# Designing a minibinder for a tick protein of the 8.9 kDa family

A tryptophan on one of the target's strands marks this site, with other aromatic residues nearby and a proline-rich loop alongside. The target is an 8.9 kDa family member from Rhipicephalus, and the binder has 93 residues.

Target sequence: MTKFRTYLVVLITATLFLAELSWQATPYKKGKCYFKGKFYEPGEKIYTKPCSIWSCIKTSSTHSYVFGKTCPLPAIRPGCKLSPTKEGIFPKCCPDILCP

Starting binder: QPVAPAPPAEDDDERQYEYRLTLFVYPKDGSPEDRQPAFFAYIQAATTAEAIELALHAYAYFIETDDNPYPDDGDPGHQMEFRDANGEIVLEQ

Co-folded model of the target and the binder:
């Protein structure tokens, strides 16, 4: 067999792989959520930076999805500003509205 | 250099892809231009059609939740954008 054809297959595969990185499949397990490199069971809560909460929501025996939210971004009245993100987890870490 | 190949899907041969849902609200007396993101979902599915079914389930779940950024607005407007792994919108409303 020719090593030349092996080189061509490897080269073409590598090129196609790099050109389609955004189409990469993700890890999957039936009925579980995959989020940030880990699998989670339905009902589990995940706290991430900056100040966000996520939940694994079961929809069927084979499907679940990760549902999450961040701190509200209300309209800020003139003269008011948002504090920095506070210590703790969601929702304690959500910024305060600071007014004179 | 090369991204590690995705592990095979457990219990079937179909590869799964990650789709991203962004759920927006806007005030009752506002317009879609006043919208802000409120909730998010990461959805895994083998096809865009399957992903859309799951996104509609998540959107219905979002609408039923009593947690919105307009606490004095009992009937805010809702929108969604649903994107594939490439960031392309495949459903919006």
């Amino acid at each position: 067999m020719t090593k030349f054809r092996t080189y061509l297959v490897v080269l073409i595969t590598a090129t196609l792989f790099l050109a389609e990185l955004s189409w990469q499949a993700t890890p999957y397990k039936k009925g579980k959520c995959y989020f940030k490199g880990k699998f989670y069971e339905p009902g589990e809560k995940i706290y991430t930076k900056p100040c966000s909460i996520w939940s694994c929501i079961k929809t069927s025996s084979t499907h679940s999805y990760v549902f999450g939210k961040t701190c509200p971004l209300p309209a800020i009245r003139p003269g008011c500003k948002l504090s920095p993100t506070k210590e703790g987890i969601f929702p304690k870490c959500c910024p305060d509205i600071l007014c004179p | 250099q090369p991204v590690a190949p995705a592990p095979p899907a457990e219990d079937d041969d179909e590869r799964q892809y990650e789709y991203r849902l962004t759920l927006f609200v806007y005030p009752k007396d506002g317009s879609p231009e006043d919208r802000q993101p409120a909730f998010f979902a990461y959805i895994q599915a083998a096809t865009t059609a399957e992903a859309i079914e799951l996104a509609l389930h998540a959107y219905a779940y979002f609408i039923e939740t009593d947690d919105n950024p307009y606490p004095d607005d009992g009937d805010p407007g809702h929108q969604m954008e649903f994107r594939d792994a490439n960031g392309e919108i495949v459903l919006e409303q």

Every structure and outcome here is computed, and none has been checked by experiment. Each variant is built on the running best and compared with it. Replacements are always in the binder, and target residues are marked as such.

## The pairing strand and the N-terminal loop

Phe39, in the binder's second strand, rests on target Phe67 and Lys69. For binding, is Phe39 to Gly an improvement or a regression?

Prediction: an improvement, and the new running best. Glycine only grazes target residues 68 to 70, but binder Tyr42 gains target Val66, Tyr61 gains target Ile57, and Thr65 makes a backbone hydrogen bond to target Lys69. Removing the ring may let the surfaces settle together.

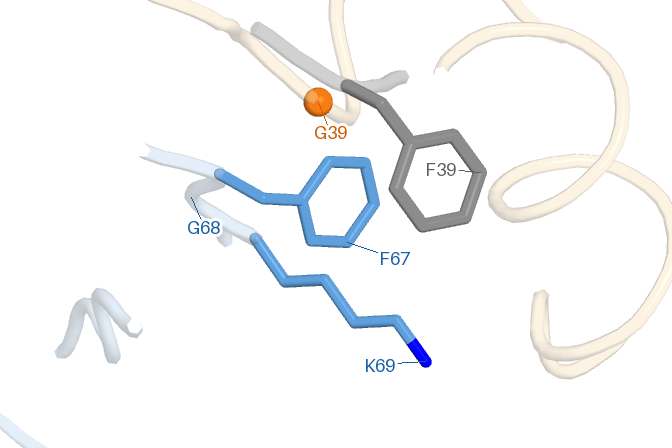
Phe39 to Gly beside target Phe67, Gly68 and Lys69, with the old side chain gray, the new orange and target residues blue. Throughout, dashed lines are the polar contacts of just the one model drawn; the description keeps to bonds found in a majority of the models.

Pro5, in the N-terminal loop, has no lasting target contact. What happens to binding with Pro5 to Glu?

Prediction: it probably stays level. Glutamate finds no partner either.

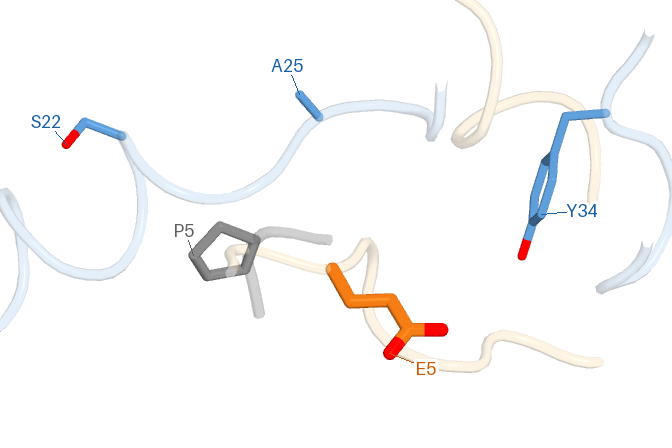
Pro5 to Glu, with target Ser22, Ala25 and Tyr34.

Gln16, later in that loop, lies against target Tyr28. Would you call Gln16 to Pro a gain or a loss?

Prediction: seemingly a wash. Proline meets the same ring, so the amide appears dispensable.

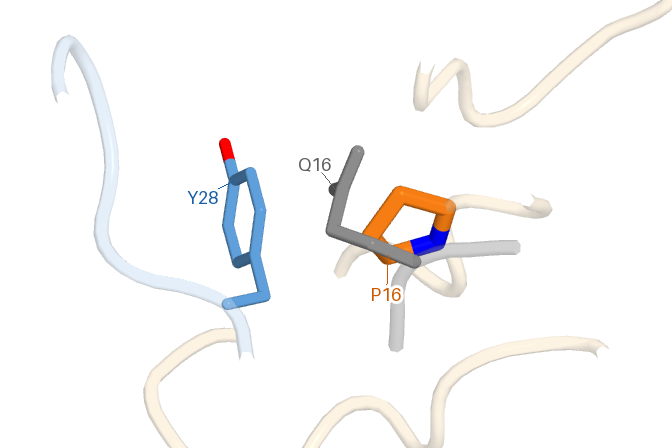
Gln16 to Pro beside target Tyr28.

Loop residue Ala6 brushes target Ala25, and Asp11 has no steady partner. Strand residue Phe40 contacts target Trp54 and Thr70, pairing its backbone with target Gly68. Do Ala6 to Asp, Asp11 to Gly and Phe40 to Tyr improve on the running best?

Prediction: they perform on par. Asp6 sits free and Gly11 grazes target Tyr28. Tyr40 preserves phenylalanine's contacts, with no evident use for its hydroxyl.

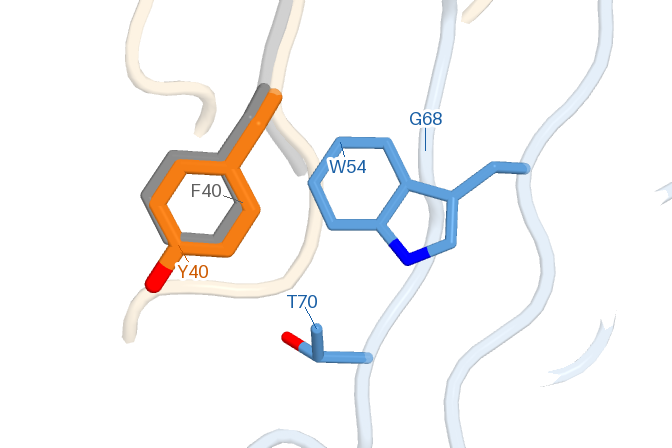
Phe40 to Tyr, with target Trp54, Gly68 and Thr70.

Leu23, in the first strand, leans on target Phe67. How does binding respond to Leu23 to Trp?

Prediction: it probably holds steady. Tryptophan loses that contact, while binder Glu14 and Arg15 gain hydrogen bonds to target Tyr28 and Ala25. Either these compensate or the leucine contributes little.

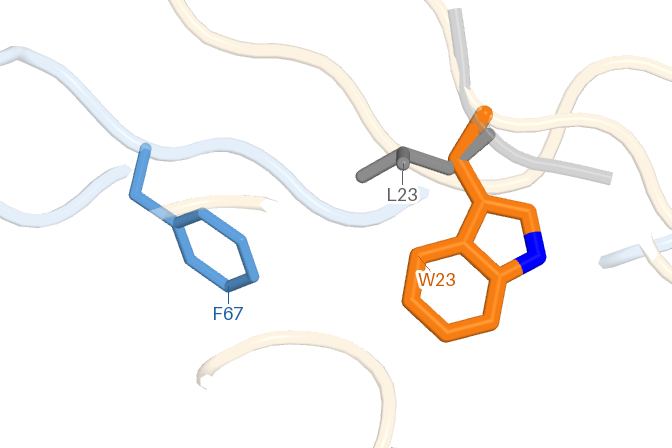
Leu23 to Trp near target Phe67.

Asp11 is unpartnered, Phe40 sits on target Trp54 and Thr70, and helix residue Glu50 just reaches target His63. Is combining Asp11 to Arg, Phe40 to Trp and Glu50 to Asp a gain or a loss?

Prediction: seemingly neither. Arg11 stays free and Asp50 remains marginal. Trp40 keeps the old contacts and adds target Lys69, suggesting room for a larger ring.

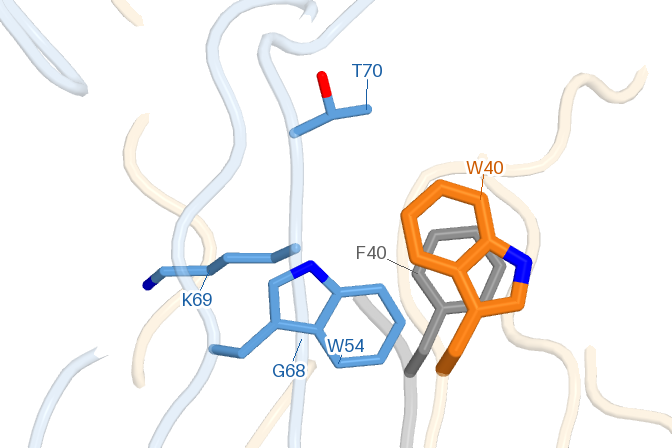
Phe40 to Trp, with target Trp54, Gly68, Lys69 and Thr70.

## The flanks of the interface

Val25, in the first strand, touches target Pro72, while Asp11 is free and Glu50 skims target His63. Do Asp11 to Gly, Val25 to Thr and Glu50 to Met bring an improvement or a regression?

Prediction: an improvement, and all three are carried forward. Met50 settles against target His63, Thr25 grazes target Pro72 and Leu73, and Gly11 stays free. Binder Pro27 gains target Leu73 and Pro74, and Glu18 bonds to the backbone of target Thr26, though Phe40 and Thr65 each give up a contact. Methionine's flexible, nonpolar chain may suit the histidine ring, but no replacement is isolated.

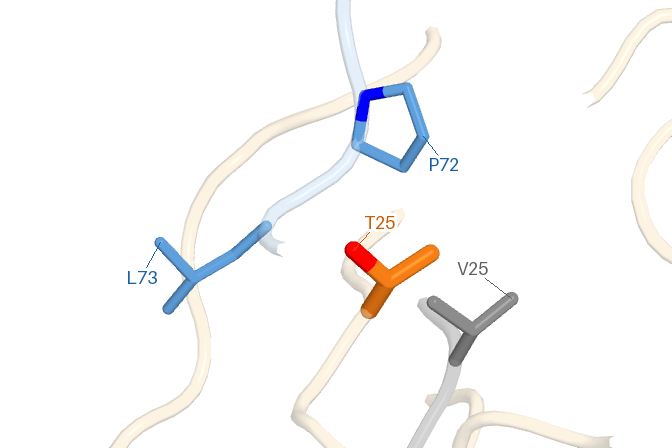
Val25 to Thr beside target Pro72 and Leu73.

Gln16 rests on target Tyr28, while helix residue Thr48 and loop residue Ala85 lack steady contacts. What happens with Gln16 to Arg, Thr48 to Leu and Ala85 to Pro?

Prediction: binding probably stays level. Arg16 hydrogen-bonds to target Thr26, Tyr28 and Thr62, Pro85 meets target Trp23, and Leu48 stays free. Binder Glu18 loses target Thr26, so the new bonds may merely replace old ones.

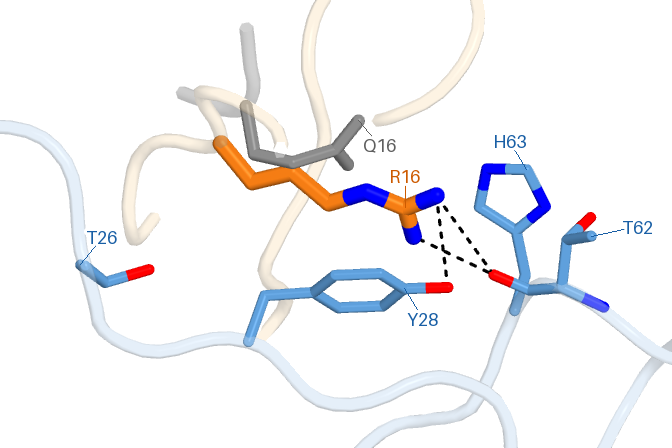
Gln16 to Arg, with target Thr26, Tyr28, Thr62 and His63.

Loop residue Arg15 is unpartnered, Gln16 touches target Tyr28, and Phe40 touches target Trp54. Would you expect a gain or a loss from Arg15 to Glu, Gln16 to Arg and Phe40 to Tyr?

Prediction: seemingly a wash. Glu15 reaches target Ala25, Tyr40 adds target Thr70, and Arg16 bonds to target Thr26 and Thr62. Again binder Glu18 lets go of target Thr26, suggesting a similar trade.

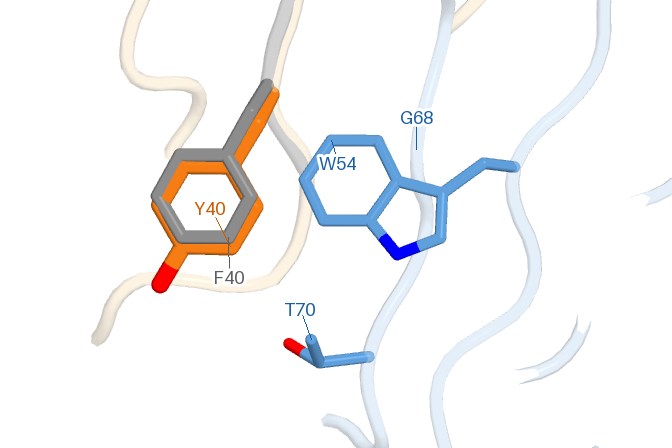
Phe40 to Tyr beside target Trp54, Gly68 and Thr70.

## The proline-rich patch and the helix face

Loop residue Tyr70 nestles among target Pro72, Pro74, Pro95 and Ile97, hydrogen-bonding to the Pro95 backbone. Helix residue Ala58 lies against target Tyr65, and loop residue Asp34 brushes target Leu73. Are Asp34 to Glu, Ala58 to Gly and Tyr70 to Gln together an improvement or a regression?

Prediction: a large regression. Glu34 and Gln70 have no steady contacts, and Gly58 keeps only a backbone bond to target Tyr65. Aromatic rings stack well on prolines, so losing the tyrosine plausibly hurts, though the lost methyl may too.

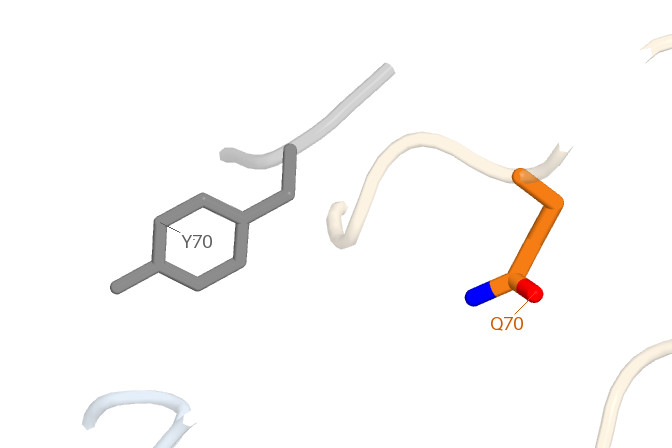
Tyr70 to Gln, with the old binder laid onto the new pose and no target residue close enough to draw.

Loop residue Pro7 touches target Ala25, Gly39 skims the target strand, and helix residue Leu54 covers target Thr59, His63 and Tyr65. What becomes of binding with Pro7 to Phe, Gly39 to Gln and Leu54 to Lys?

Prediction: it probably deteriorates sharply. The binder shifts, with Lys54 scarcely reaching target His63, Phe7 moving onto target Thr59 and Tyr65, and Gln39 contacting target Lys69. A charge in place of nonpolar packing and renewed bulk at 39 are both suspects, but their effects cannot be separated.

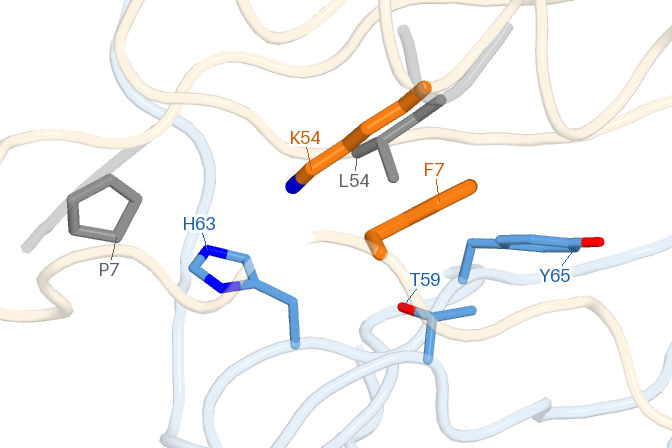
Pro7 to Phe and Leu54 to Lys, with target Thr59, His63 and Tyr65 and the old binder laid onto the new pose.

Tyr70 offers the target's prolines both a ring and a hydrogen bond. Is Tyr70 to Phe, on its own, a gain or a loss?

Prediction: seemingly a loss. The pose moves, and phenylalanine retains only target Pro74. The hydroxyl's bond to the target Pro95 backbone probably holds the ring in place.

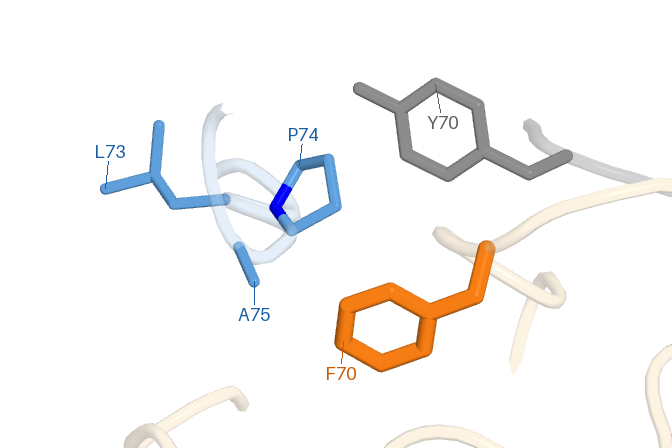
Tyr70 to Phe, with target Leu73, Pro74 and Ala75 and the old binder laid onto the new pose.

Gly30, in a loop, makes no lasting target contact. Is Gly30 to Arg an improvement or a regression?

Prediction: neither. Arginine only skims target Leu73, Pro74 and Ile76, which offer its charge no complement.

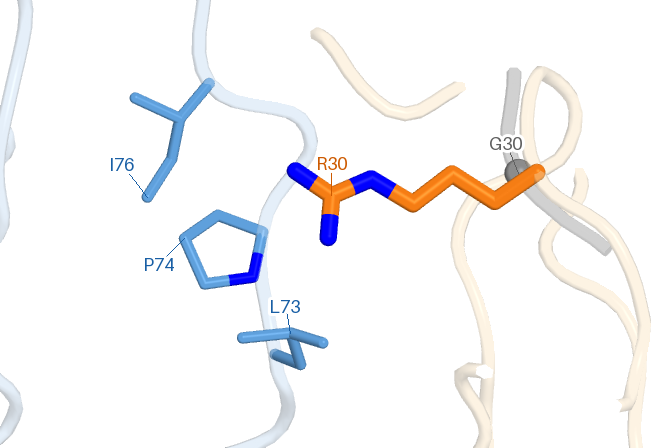
Gly30 to Arg near target Leu73, Pro74 and Ile76.

Met50 lies on target His63, loop residue Asn68 grazes target Pro72, and Tyr70 occupies the proline patch. What follows from Met50 to Gln, Asn68 to Asp and Tyr70 to His?

Prediction: binding probably deteriorates. Gln50 keeps target His63 and adds a hydrogen bond, but Asp68 and His70 have no steady contacts. Histidine may be too short and polar to stand in for tyrosine, though the other replacements could share responsibility.

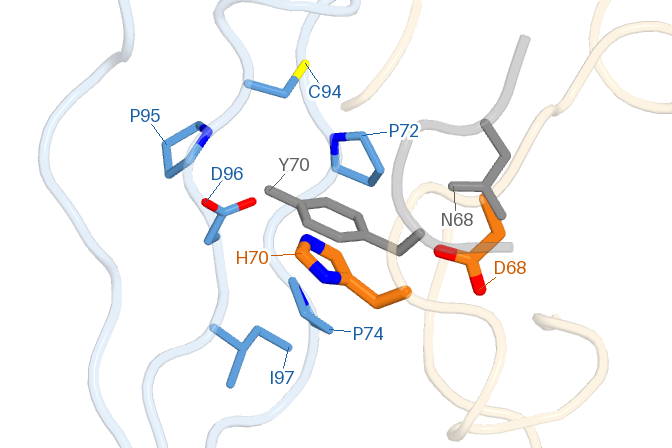
Tyr70 to His and Asn68 to Asp, with target Pro72, Pro74, Cys94, Pro95, Asp96 and Ile97.

Pro37, in the second strand, just touches target Thr70. Would you call Pro37 to Lys a gain or a loss?

Prediction: seemingly a wash. Lysine's contact is equally faint, suggesting a peripheral position.

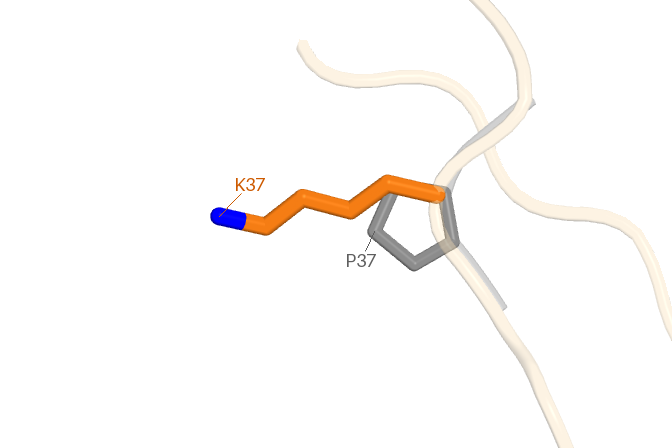
Pro37 to Lys, with no target residue close enough to draw.

Ala58 presses against target Tyr65 and makes a backbone hydrogen bond to it. Is Ala58 to Ser an improvement or a regression?

Prediction: a regression. Serine keeps both interactions, so its contacts do not explain the result. Binder Glu18 and Pro27 lose some of theirs, and a hydroxyl may be costly to bury here.

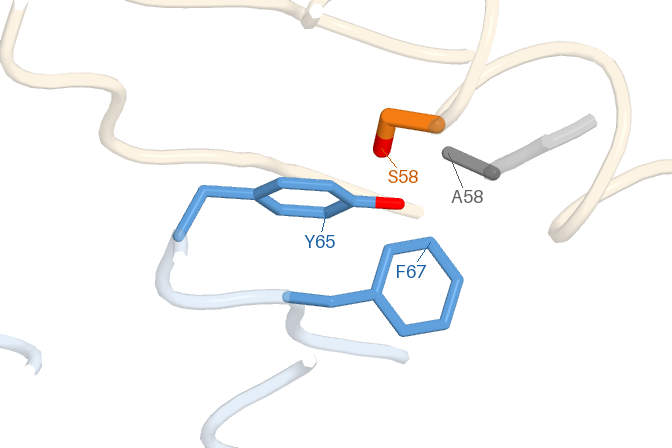
Ala58 to Ser beside target Tyr65 and Phe67.

## The outer loop and the aromatic patch

Ala9, in the N-terminal loop, touches target Tyr28. What happens to binding with Ala9 to Ser?

Prediction: it probably stays level. Serine loses that contact, which apparently carries little weight.

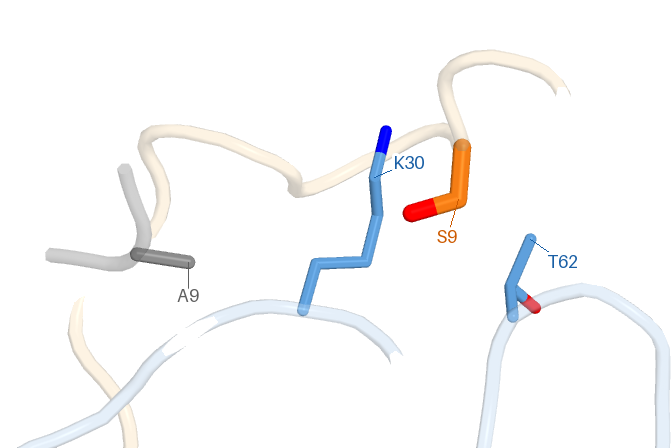
Ala9 to Ser, with target Lys30 and Thr62 and the old binder laid onto the new pose.

Leu23 brushes target Phe67, and loop residue Asp73 meets target Pro74 and Ala75. Strand residue Tyr42 covers target Phe35, Trp54 and Val66, pairing with the Val66 backbone. Do Leu23 to Ile, Tyr42 to Glu and Asp73 to Asn make a gain or a loss?

Prediction: seemingly neither. Ile23 is free, and Asn73 keeps target Pro74 and a bond to the Ala75 backbone. Glu42 loses the ring's packing but still pairs with target Val66, so the backbone may matter more here.

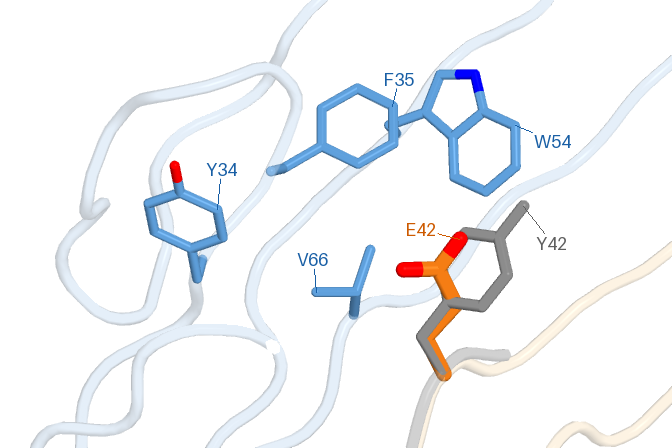
Tyr42 to Glu, with target Tyr34, Phe35, Trp54 and Val66.

## The whole interface

The overall best carries Asp11 to Gly, Val25 to Thr, Phe39 to Gly and Glu50 to Met. It is predicted to bind far better than the start, with a confidently modelled interface.

Final binder: QPVAPAPPAEGDDERQYEYRLTLFTYPKDGSPEDRQPAGFAYIQAATTAMAIELALHAYAYFIETDDNPYPDDGDPGHQMEFRDANGEIVLEQ

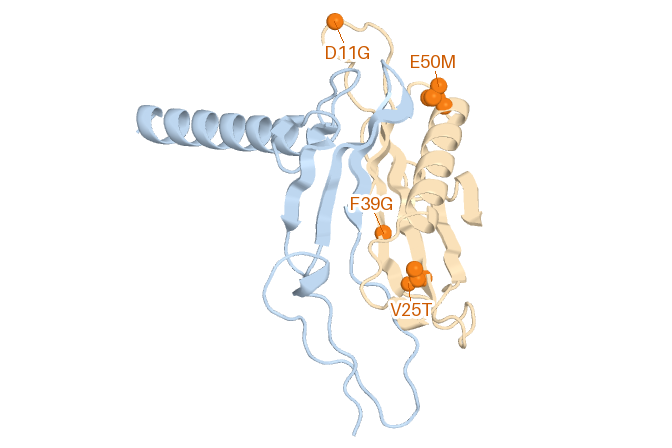
The final complex, with the target pale blue, the binder pale orange and side chains that differ from the start as orange spheres.

The predictions favor a binder strand whose residues 38, 40 and 42 pair with the backbone of target Thr70, Gly68 and Val66. Glycine is preferred at 39, and Phe, Tyr or Trp can meet target Trp54 from position 40.

On the helix, they favor alanine at 58 against target Tyr65. Leu54 and Met50 supply nonpolar packing around target His63, although neither is tested alone. At the proline patch they favor tyrosine at 70, with both its ring and its hydroxyl.

The changes to avoid, by these predictions, are replacing Tyr70, putting serine at 58 and, less certainly, using glycine at 58, a charge at 54 or bulk at 39. Extra hydrogen bonds from the N-terminal loop bring no predicted gain on their own evidence, so the paired strand, helix face and tyrosine deserve priority.